# Mutating an antibody Fv against an inhibitor I9 domain

The target is an inhibitor I9 domain-containing protein from Arabis alpina.

Target sequence: MKITYSHRPLMKIYMVNVDLGVYHDDCKQYEQLLHKVISGRSPKDALVYCYKKIESGFAAKLTYEEAVKLKGEKGIFEVVEQKIYLIDVMKLNG

Starting Fv, numbered sequentially along each chain: VH: EVQLEQSGAELMKPGASVKISCKATGYSITYKYMEWIKQRPGHSLEWIGEILAAGNIPYYNEKVKGKVTFTADASSNTAYMQLSSLTSEDSAVYYCARYYKGNYYWGQGTTLTVSS VL: DIELTQSPATLSVTPGDSVSLSCRASQSVSNFLHWYQQKSHESPRLLIKYATQSLSGIPSRFSGSGSGTDFTLSINSVETEDFGVYFCQQDFQRPSTFGGGTKLDIK

All structures and outcomes here are computed predictions, and none has been checked by measurement.

## Variant 1

Heavy-chain Tyr31Arg replaces a CDR-H1 ring that rests against target Lys71. Modelled in complex with the target, this variant seems a far weaker binder than the starting design, which remains the parent for the next mutation. No reliable pose emerges, plausibly because arginine brings positive charge up to a lysine.

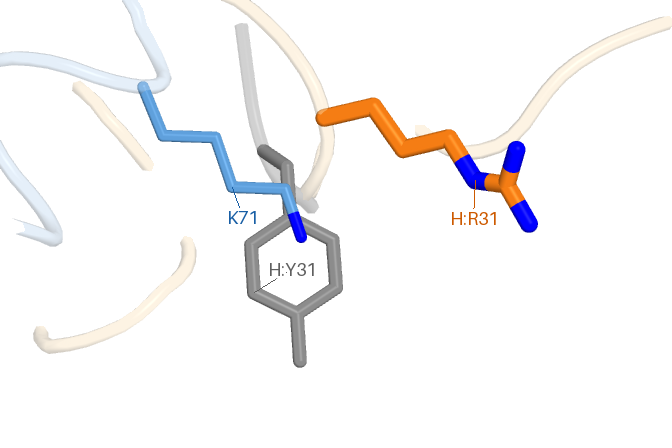
Heavy-chain Tyr31Arg laid onto the parent's pose near target Lys71, with the old side chain gray, the new one orange and the target blue. Each close-up shows one of several predicted models, with close polar atoms joined by dashes; some don't hold up in repeat predictions, and the text doesn't count them.

## Variant 2

Light-chain Phe92Tyr adds a hydroxyl to a CDR-L3 ring lying against target Gln32. With it, the Fv is predicted to grip better, and it becomes the parent. Tyr92 keeps the packing, and its backbone now hydrogen-bonds to Gln32. A more polar ring may suit that glutamine, although the new bond does not involve the hydroxyl.

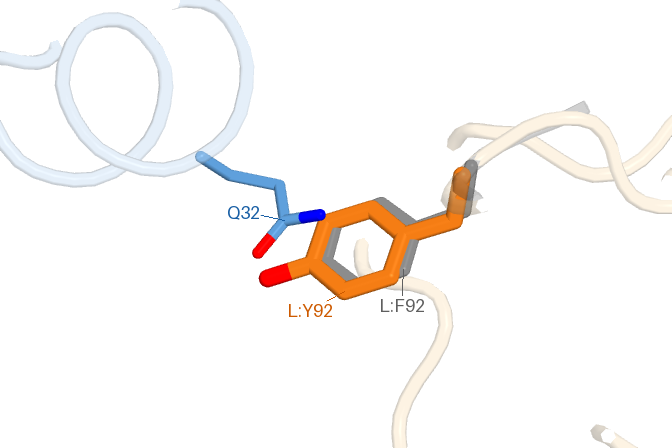
Light-chain Phe92Tyr beside target Gln32.

## Variant 3

Heavy-chain Asn103Asp puts a charge on a CDR-H3 residue with no lasting target contact. The mutation leaves predicted binding about as it is, and the parent stays. Aspartate finds no steady partner either, which probably explains the indifference.

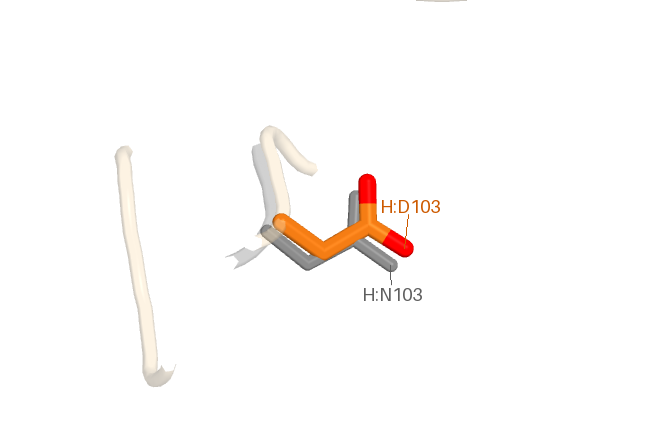
Heavy-chain Asn103Asp, with no target residue near enough to draw.

## Variant 4

Heavy-chain Tyr33Phe + light-chain Asp91Asn removes a hydroxyl and a charge. Tyr33 hydrogen-bonds to the backbone of target Lys69 and covers Gly72 and Glu73. Asp91 pairs with target Lys74 and bonds through its own backbone to target Lys36.

For this variant, predicted association is strongly disfavored relative to the parent. The model cannot place it with confidence. Losing the tyrosine's hydrogen bond, the salt bridge or both could be responsible.

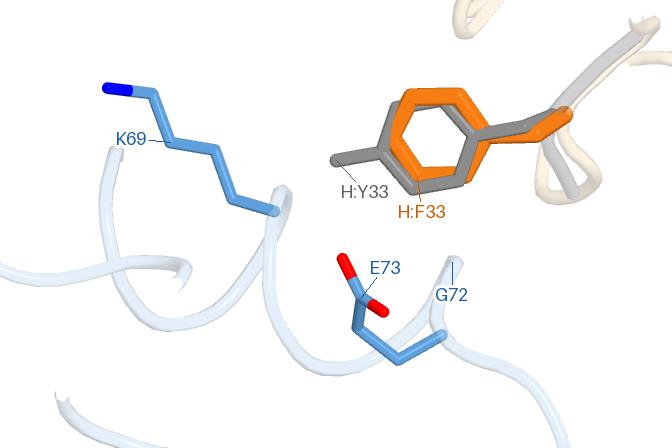
Heavy-chain Tyr33Phe laid onto the parent's pose near target Lys69, Gly72 and Glu73.

## Variant 5

Heavy-chain Tyr31Thr + Lys32Arg changes neighbours in CDR-H1. Tyr31 leans on target Lys71, while Lys32 lies over target Gly72 and hydrogen-bonds to the backbone of Lys71, Glu73 and Ile76.

As far as predicted binding goes, the pair is detrimental. Threonine only grazes the target, and arginine loses the Glu73 bond and Gly72 packing. Its flat guanidinium may fit these carbonyls less well than a compact ammonium, though the missing ring could also matter.

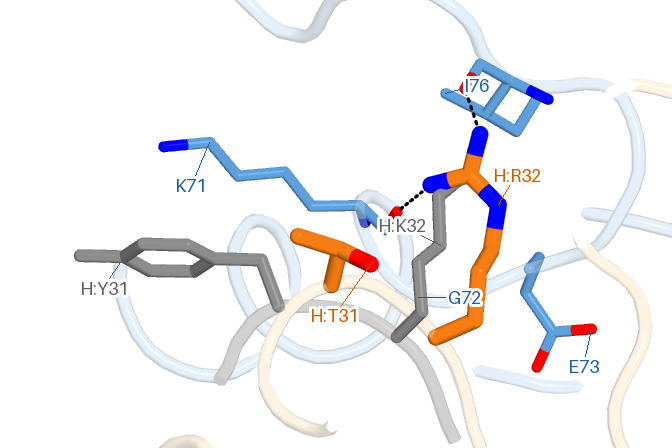
Heavy-chain Tyr31Thr + Lys32Arg with target Lys71, Gly72, Glu73 and Ile76.

## Variant 6

Heavy-chain Tyr99Lys replaces a CDR-H3 ring that flanks target Lys74. The modelled variant appears to be a much weaker binder and has no dependable pose. It probably trades a packing surface for repulsion between two lysines.

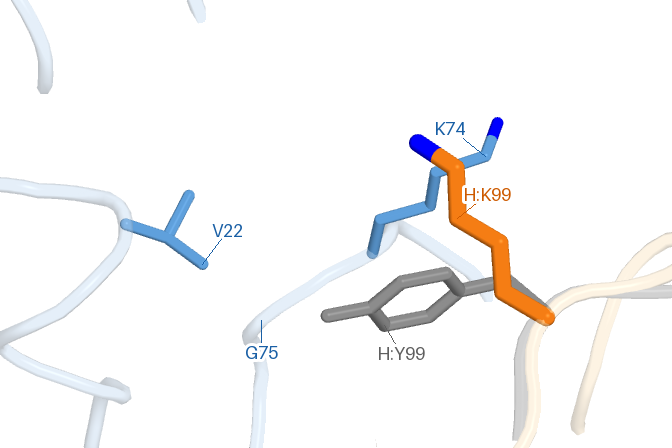
Heavy-chain Tyr99Lys laid onto the parent's pose near target Val22, Lys74 and Gly75.

## Variant 7

Heavy-chain Ala54Thr + light-chain Asn31Tyr enlarges residues in CDR-H2 and CDR-L1. Ala54 scarcely reaches target Val68, while Asn31 sits against target His24 and hydrogen-bonds to Gln29.

With both mutations, the Fv is expected to hold the target better, and it becomes the parent. Thr54 now meets Val68. Tyr31 bonds to the backbone of target Val22 and His24 and packs against both and Gln29, while light-chain Phe32 loses touch with Val22. Fuller packing at either site could explain the gain.

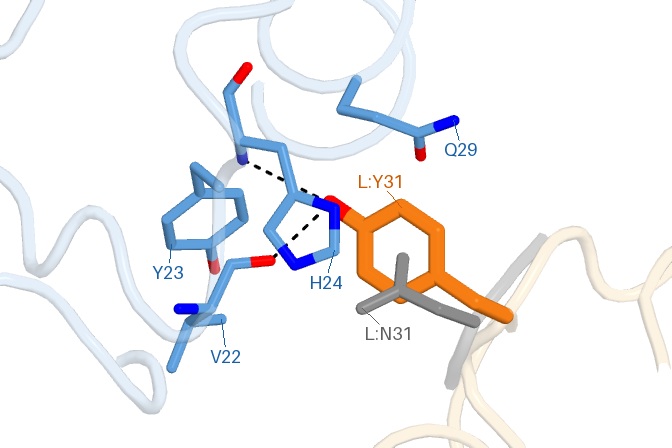
Light-chain Asn31Tyr with target Val22, Tyr23, His24 and Gln29.

## Variant 8

Heavy-chain Lys32Val + Glu35Asp alters the lysine that bonds to the target backbone at Lys71, Glu73 and Ile76, and the glutamate paired with target Lys74. Together they greatly weaken predicted binding, leaving no trustworthy pose. Valine's side chain cannot donate hydrogen bonds, and aspartate may fall short of Lys74.

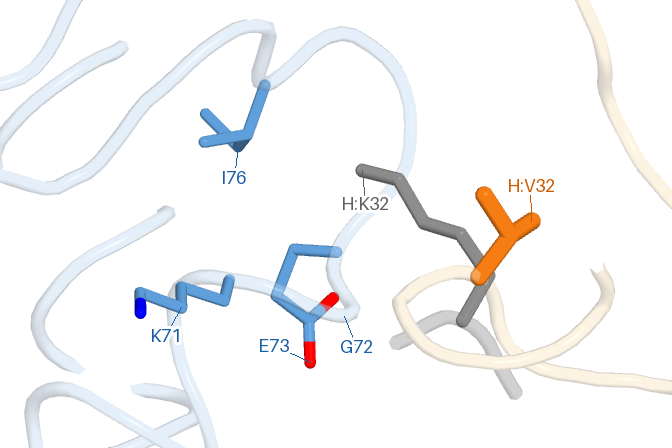
Heavy-chain Lys32Val with target Lys71, Gly72, Glu73 and Ile76.

## Variant 9

Heavy-chain Tyr31Asn + light-chain Arg94Lys replaces the ring on target Lys71 and a CDR-L3 arginine that links target Glu73 and the backbone of Lys36. Computed association is heavily disfavored relative to the parent.

Asn31 makes only glancing contact. Lys94 keeps the Glu73 salt bridge but merely rests against Lys36. Heavy-chain Tyr33 loses its Lys69 bond and Glu73 packing, and heavy-chain Glu50 ends up near the like-charged Glu73. The pair seems to unsettle a wider polar network.

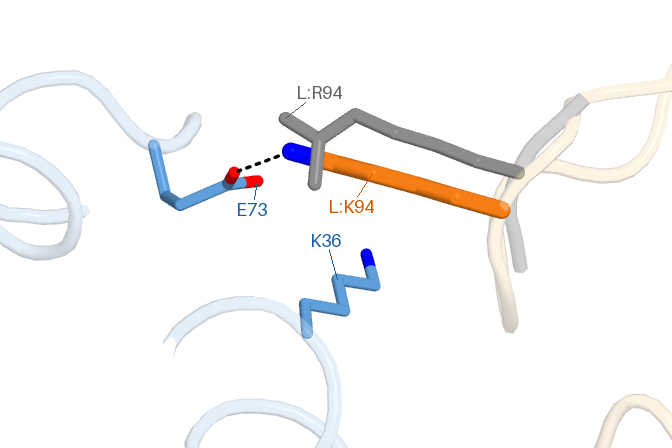
Light-chain Arg94Lys with target Lys36 and Glu73.

## Variant 10

Light-chain Arg94Trp changes only the arginine that engages target Glu73 and Lys36. For binding, it is predicted to be severely detrimental, and the pose is uncertain. A bulky, neutral indole cannot form the salt bridge and may crowd this polar site.

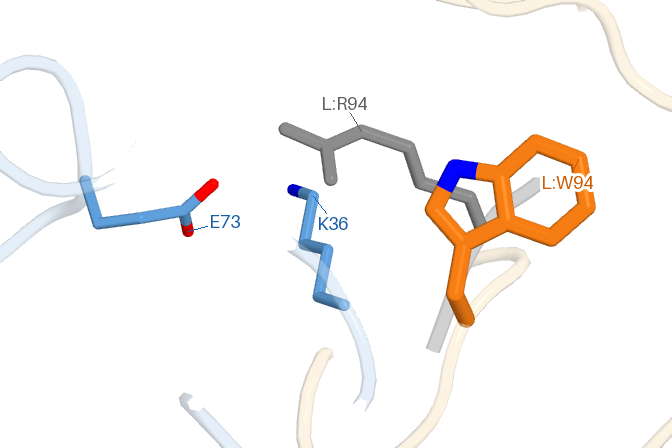
Light-chain Arg94Trp with target Lys36 and Glu73.

## Variant 11

Heavy-chain Tyr33Ser + light-chain Tyr92Leu removes two rings, the first on target Lys69, Gly72 and Glu73, the second on Gln32. In the modelled complex, this looks a far weaker binder.

Serine just brushes Gly72, which heavy-chain Leu52 now contacts. Leu92 still touches Gln32 but lacks the backbone hydrogen bond. Losses at both sites may contribute.

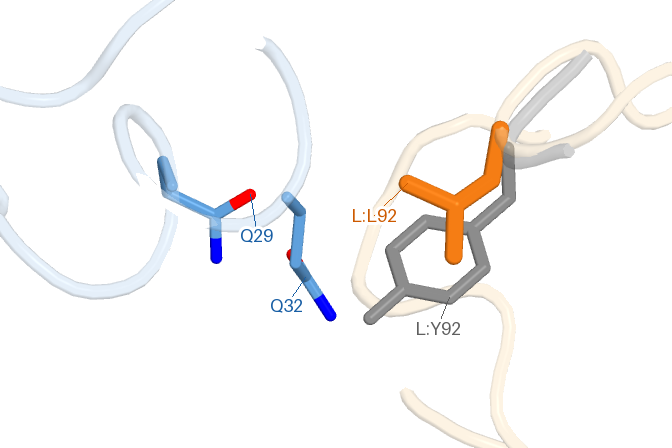
Light-chain Tyr92Leu with target Gln29 and Gln32.

## Variant 12

Heavy-chain Thr54Phe + light-chain Tyr31Thr enlarges the residue on target Val68 and shrinks the one spanning Val22, His24 and Gln29. With these, the predicted grip is about the same, so the parent stays.

Phe54 keeps the Val68 contact. Thr31 gives up the backbone bonds but touches His24 and hydrogen-bonds to Gln29, and light-chain Phe32 regains Val22. Both sites may be tolerant, or opposing effects may cancel.

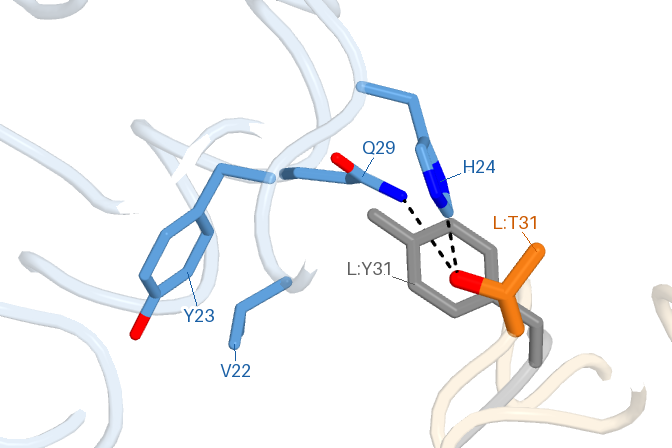
Light-chain Tyr31Thr with target Val22, Tyr23, His24 and Gln29.

## Variant 13

Heavy-chain Tyr31Gln + light-chain Tyr50Leu takes one ring off target Lys71 and another, in CDR-L2, off target Val22. The mutations sharply weaken computed binding, and no convincing pose is found. Perhaps one or both replacements cannot supply the broad face of a tyrosine.

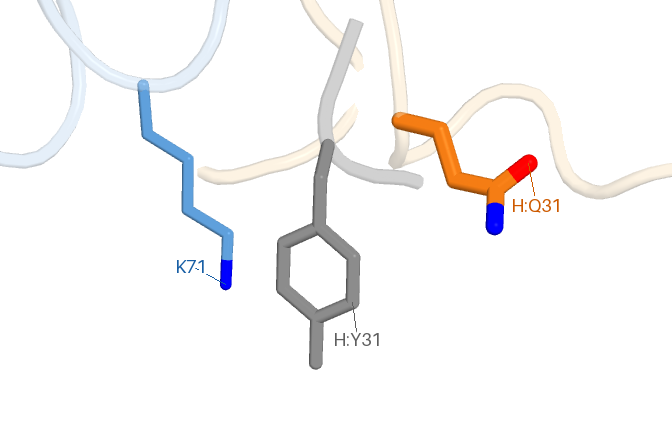
Heavy-chain Tyr31Gln laid onto the parent's pose near target Lys71.

## Variant 14

Heavy-chain Tyr33Trp + light-chain Tyr31Asn enlarges the ring on target Lys69, Gly72 and Glu73, and reverts the tyrosine on Val22, His24 and Gln29. Association is predicted to be less favorable than the parent's.

Trp33 keeps the old contacts and adds Lys69 packing and a Glu73 hydrogen bond. Asn31 packs less but hydrogen-bonds to Val22, His24 and Gln29, and heavy-chain Tyr59 gains a bond to the backbone of target Lys36. These contacts do not readily explain the decline.

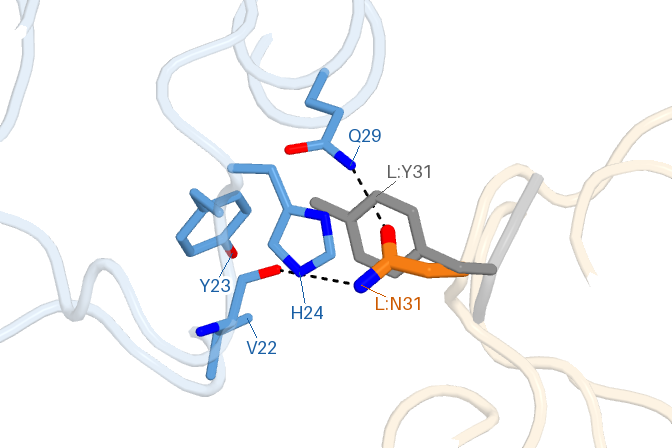
Light-chain Tyr31Asn with target Val22, Tyr23, His24 and Gln29.

## Variant 15

Heavy-chain Tyr31Asp + light-chain Gln93Asp introduces acids where tyrosine rests on target Lys71 and glutamine skims target Gln32. In terms of expected binding, the pair is beneficial, and this variant becomes the parent.

Asp31 forms a salt bridge with Lys71, while Asp93 only brushes target Gln32, His35 and Lys36. Charge complementarity is a plausible reason, consistent with arginine's poor showing at heavy-chain 31, but neither aspartate is tested alone.

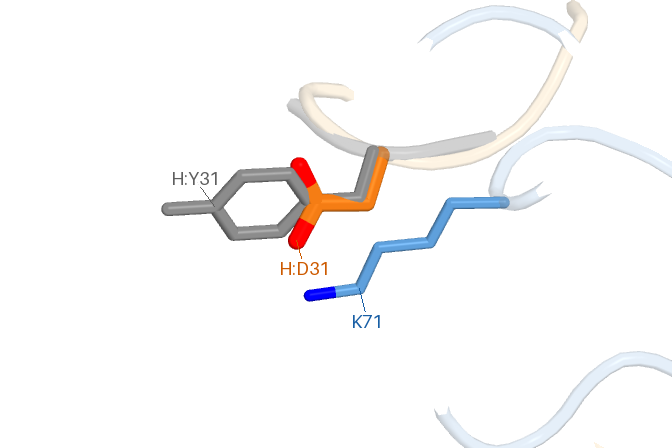
Heavy-chain Tyr31Asp beside target Lys71.

## Variant 16

Heavy-chain Tyr59Leu + light-chain Phe32Asn replaces a CDR-H2 ring that skirts target Lys36, Val37 and Lys69, and a CDR-L1 ring seated on target Tyr23 and Gln29. As modelled, the variant seems a weaker binder.

Leu59 has no steady contact, and Asn32 hardly reaches Gln29. Light-chain Tyr31 loses its Val22 bond and Gln29 packing, and heavy-chain Tyr33 its Lys69 bond. The replaced rings may therefore help position their neighbours.

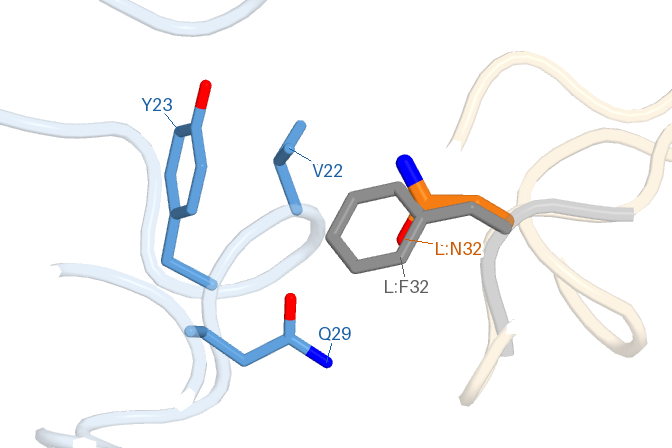
Light-chain Phe32Asn with target Val22, Tyr23 and Gln29.

## Variant 17

Heavy-chain Tyr33Thr + light-chain Tyr92Phe removes the ring on target Lys69, Gly72 and Glu73, along with the hydroxyl of Tyr92, which in this parent hydrogen-bonds to target Gln32. With both changes, the Fv is predicted to grip less well.

Threonine only grazes Gly72, and heavy-chain Leu52 again picks up that contact. Phe92 retains its packing and backbone bond but loses the side-chain bond. Either loss could contribute, and the second agrees with variant 2.

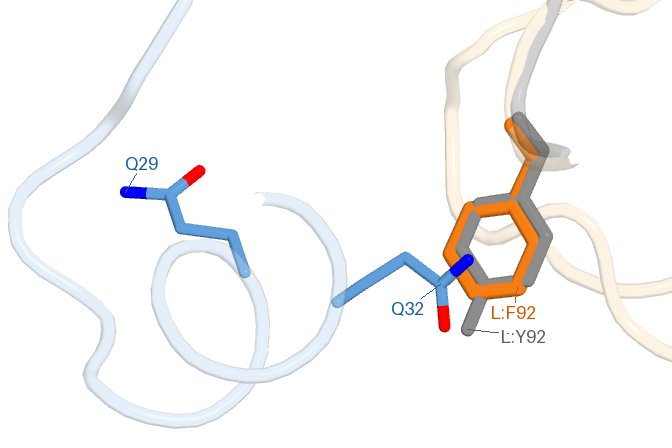
Light-chain Tyr92Phe with target Gln29 and Gln32.

## Variant 18

Heavy-chain Lys32Ser + light-chain Tyr92Thr shortens the lysine bonded to target Lys71, Glu73 and Ile76, and removes the ring on target Gln32. The pair weakens predicted binding by a wide margin.

Both new residues make only faint contact. Heavy-chain Asp31 also loses its salt bridge, and heavy-chain Thr54 leaves target Val68. The small side chains probably lack the reach to keep the interface seated.

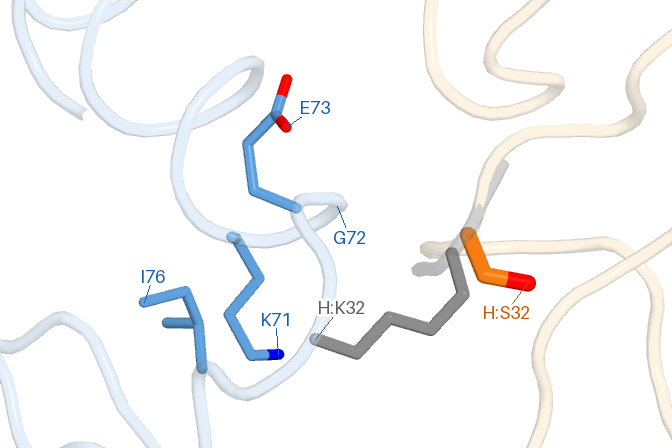
Heavy-chain Lys32Ser with target Lys71, Gly72, Glu73 and Ile76.

## The resulting design and what the target wants

Variant 15 is the best overall, with a confidently modelled interface and far better predicted binding than the start. It carries heavy-chain Tyr31Asp + Ala54Thr and light-chain Asn31Tyr + Phe92Tyr + Gln93Asp.

Final sequence: VH: EVQLEQSGAELMKPGASVKISCKATGYSITDKYMEWIKQRPGHSLEWIGEILATGNIPYYNEKVKGKVTFTADASSNTAYMQLSSLTSEDSAVYYCARYYKGNYYWGQGTTLTVSS VL: DIELTQSPATLSVTPGDSVSLSCRASQSVSYFLHWYQQKSHESPRLLIKYATQSLSGIPSRFSGSGSGTDFTLSINSVETEDFGVYFCQQDYDRPSTFGGGTKLDIK

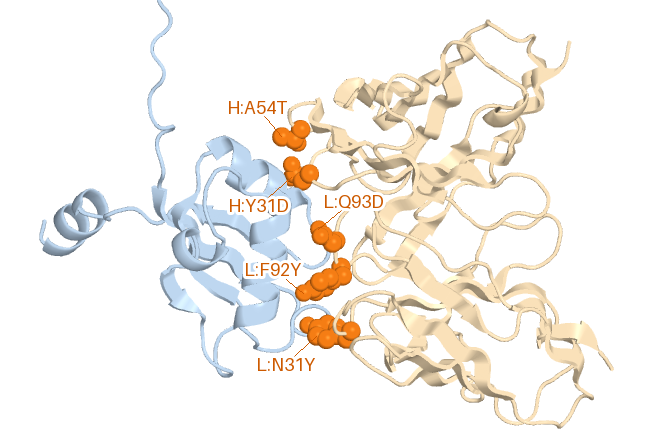
The whole final complex, with the target pale blue, the binder pale orange and side chains that differ from the start as orange spheres.

The predictions favor a binder that matches the charges and exposed backbone of the target from Lys69 to Ile76. That means lysine at heavy-chain 32 and tyrosine at heavy-chain 33 for the backbone, and arginine at light-chain 94 for target Glu73 and Lys36. Around target Lys74, they favor keeping the acids, heavy-chain Glu35 and light-chain Asp91, and the ring of heavy-chain Tyr99. An acid at heavy-chain 31 appears to suit target Lys71. Much of this rests on paired mutations, so individual contributions remain uncertain.

Across target Val22 to Gln32, the predictions favor light-chain aromatics, most clearly Tyr92 and probably Phe32 and Tyr50. Light-chain 31 and heavy-chain 54 and 103 seem to allow more variety. The changes to avoid are positive charge facing target Lys71 or Lys74 and small residues at heavy-chain 32 or 33. Even conservative swaps in the polar core deserve caution, since the variants carrying them all have weaker predicted binding.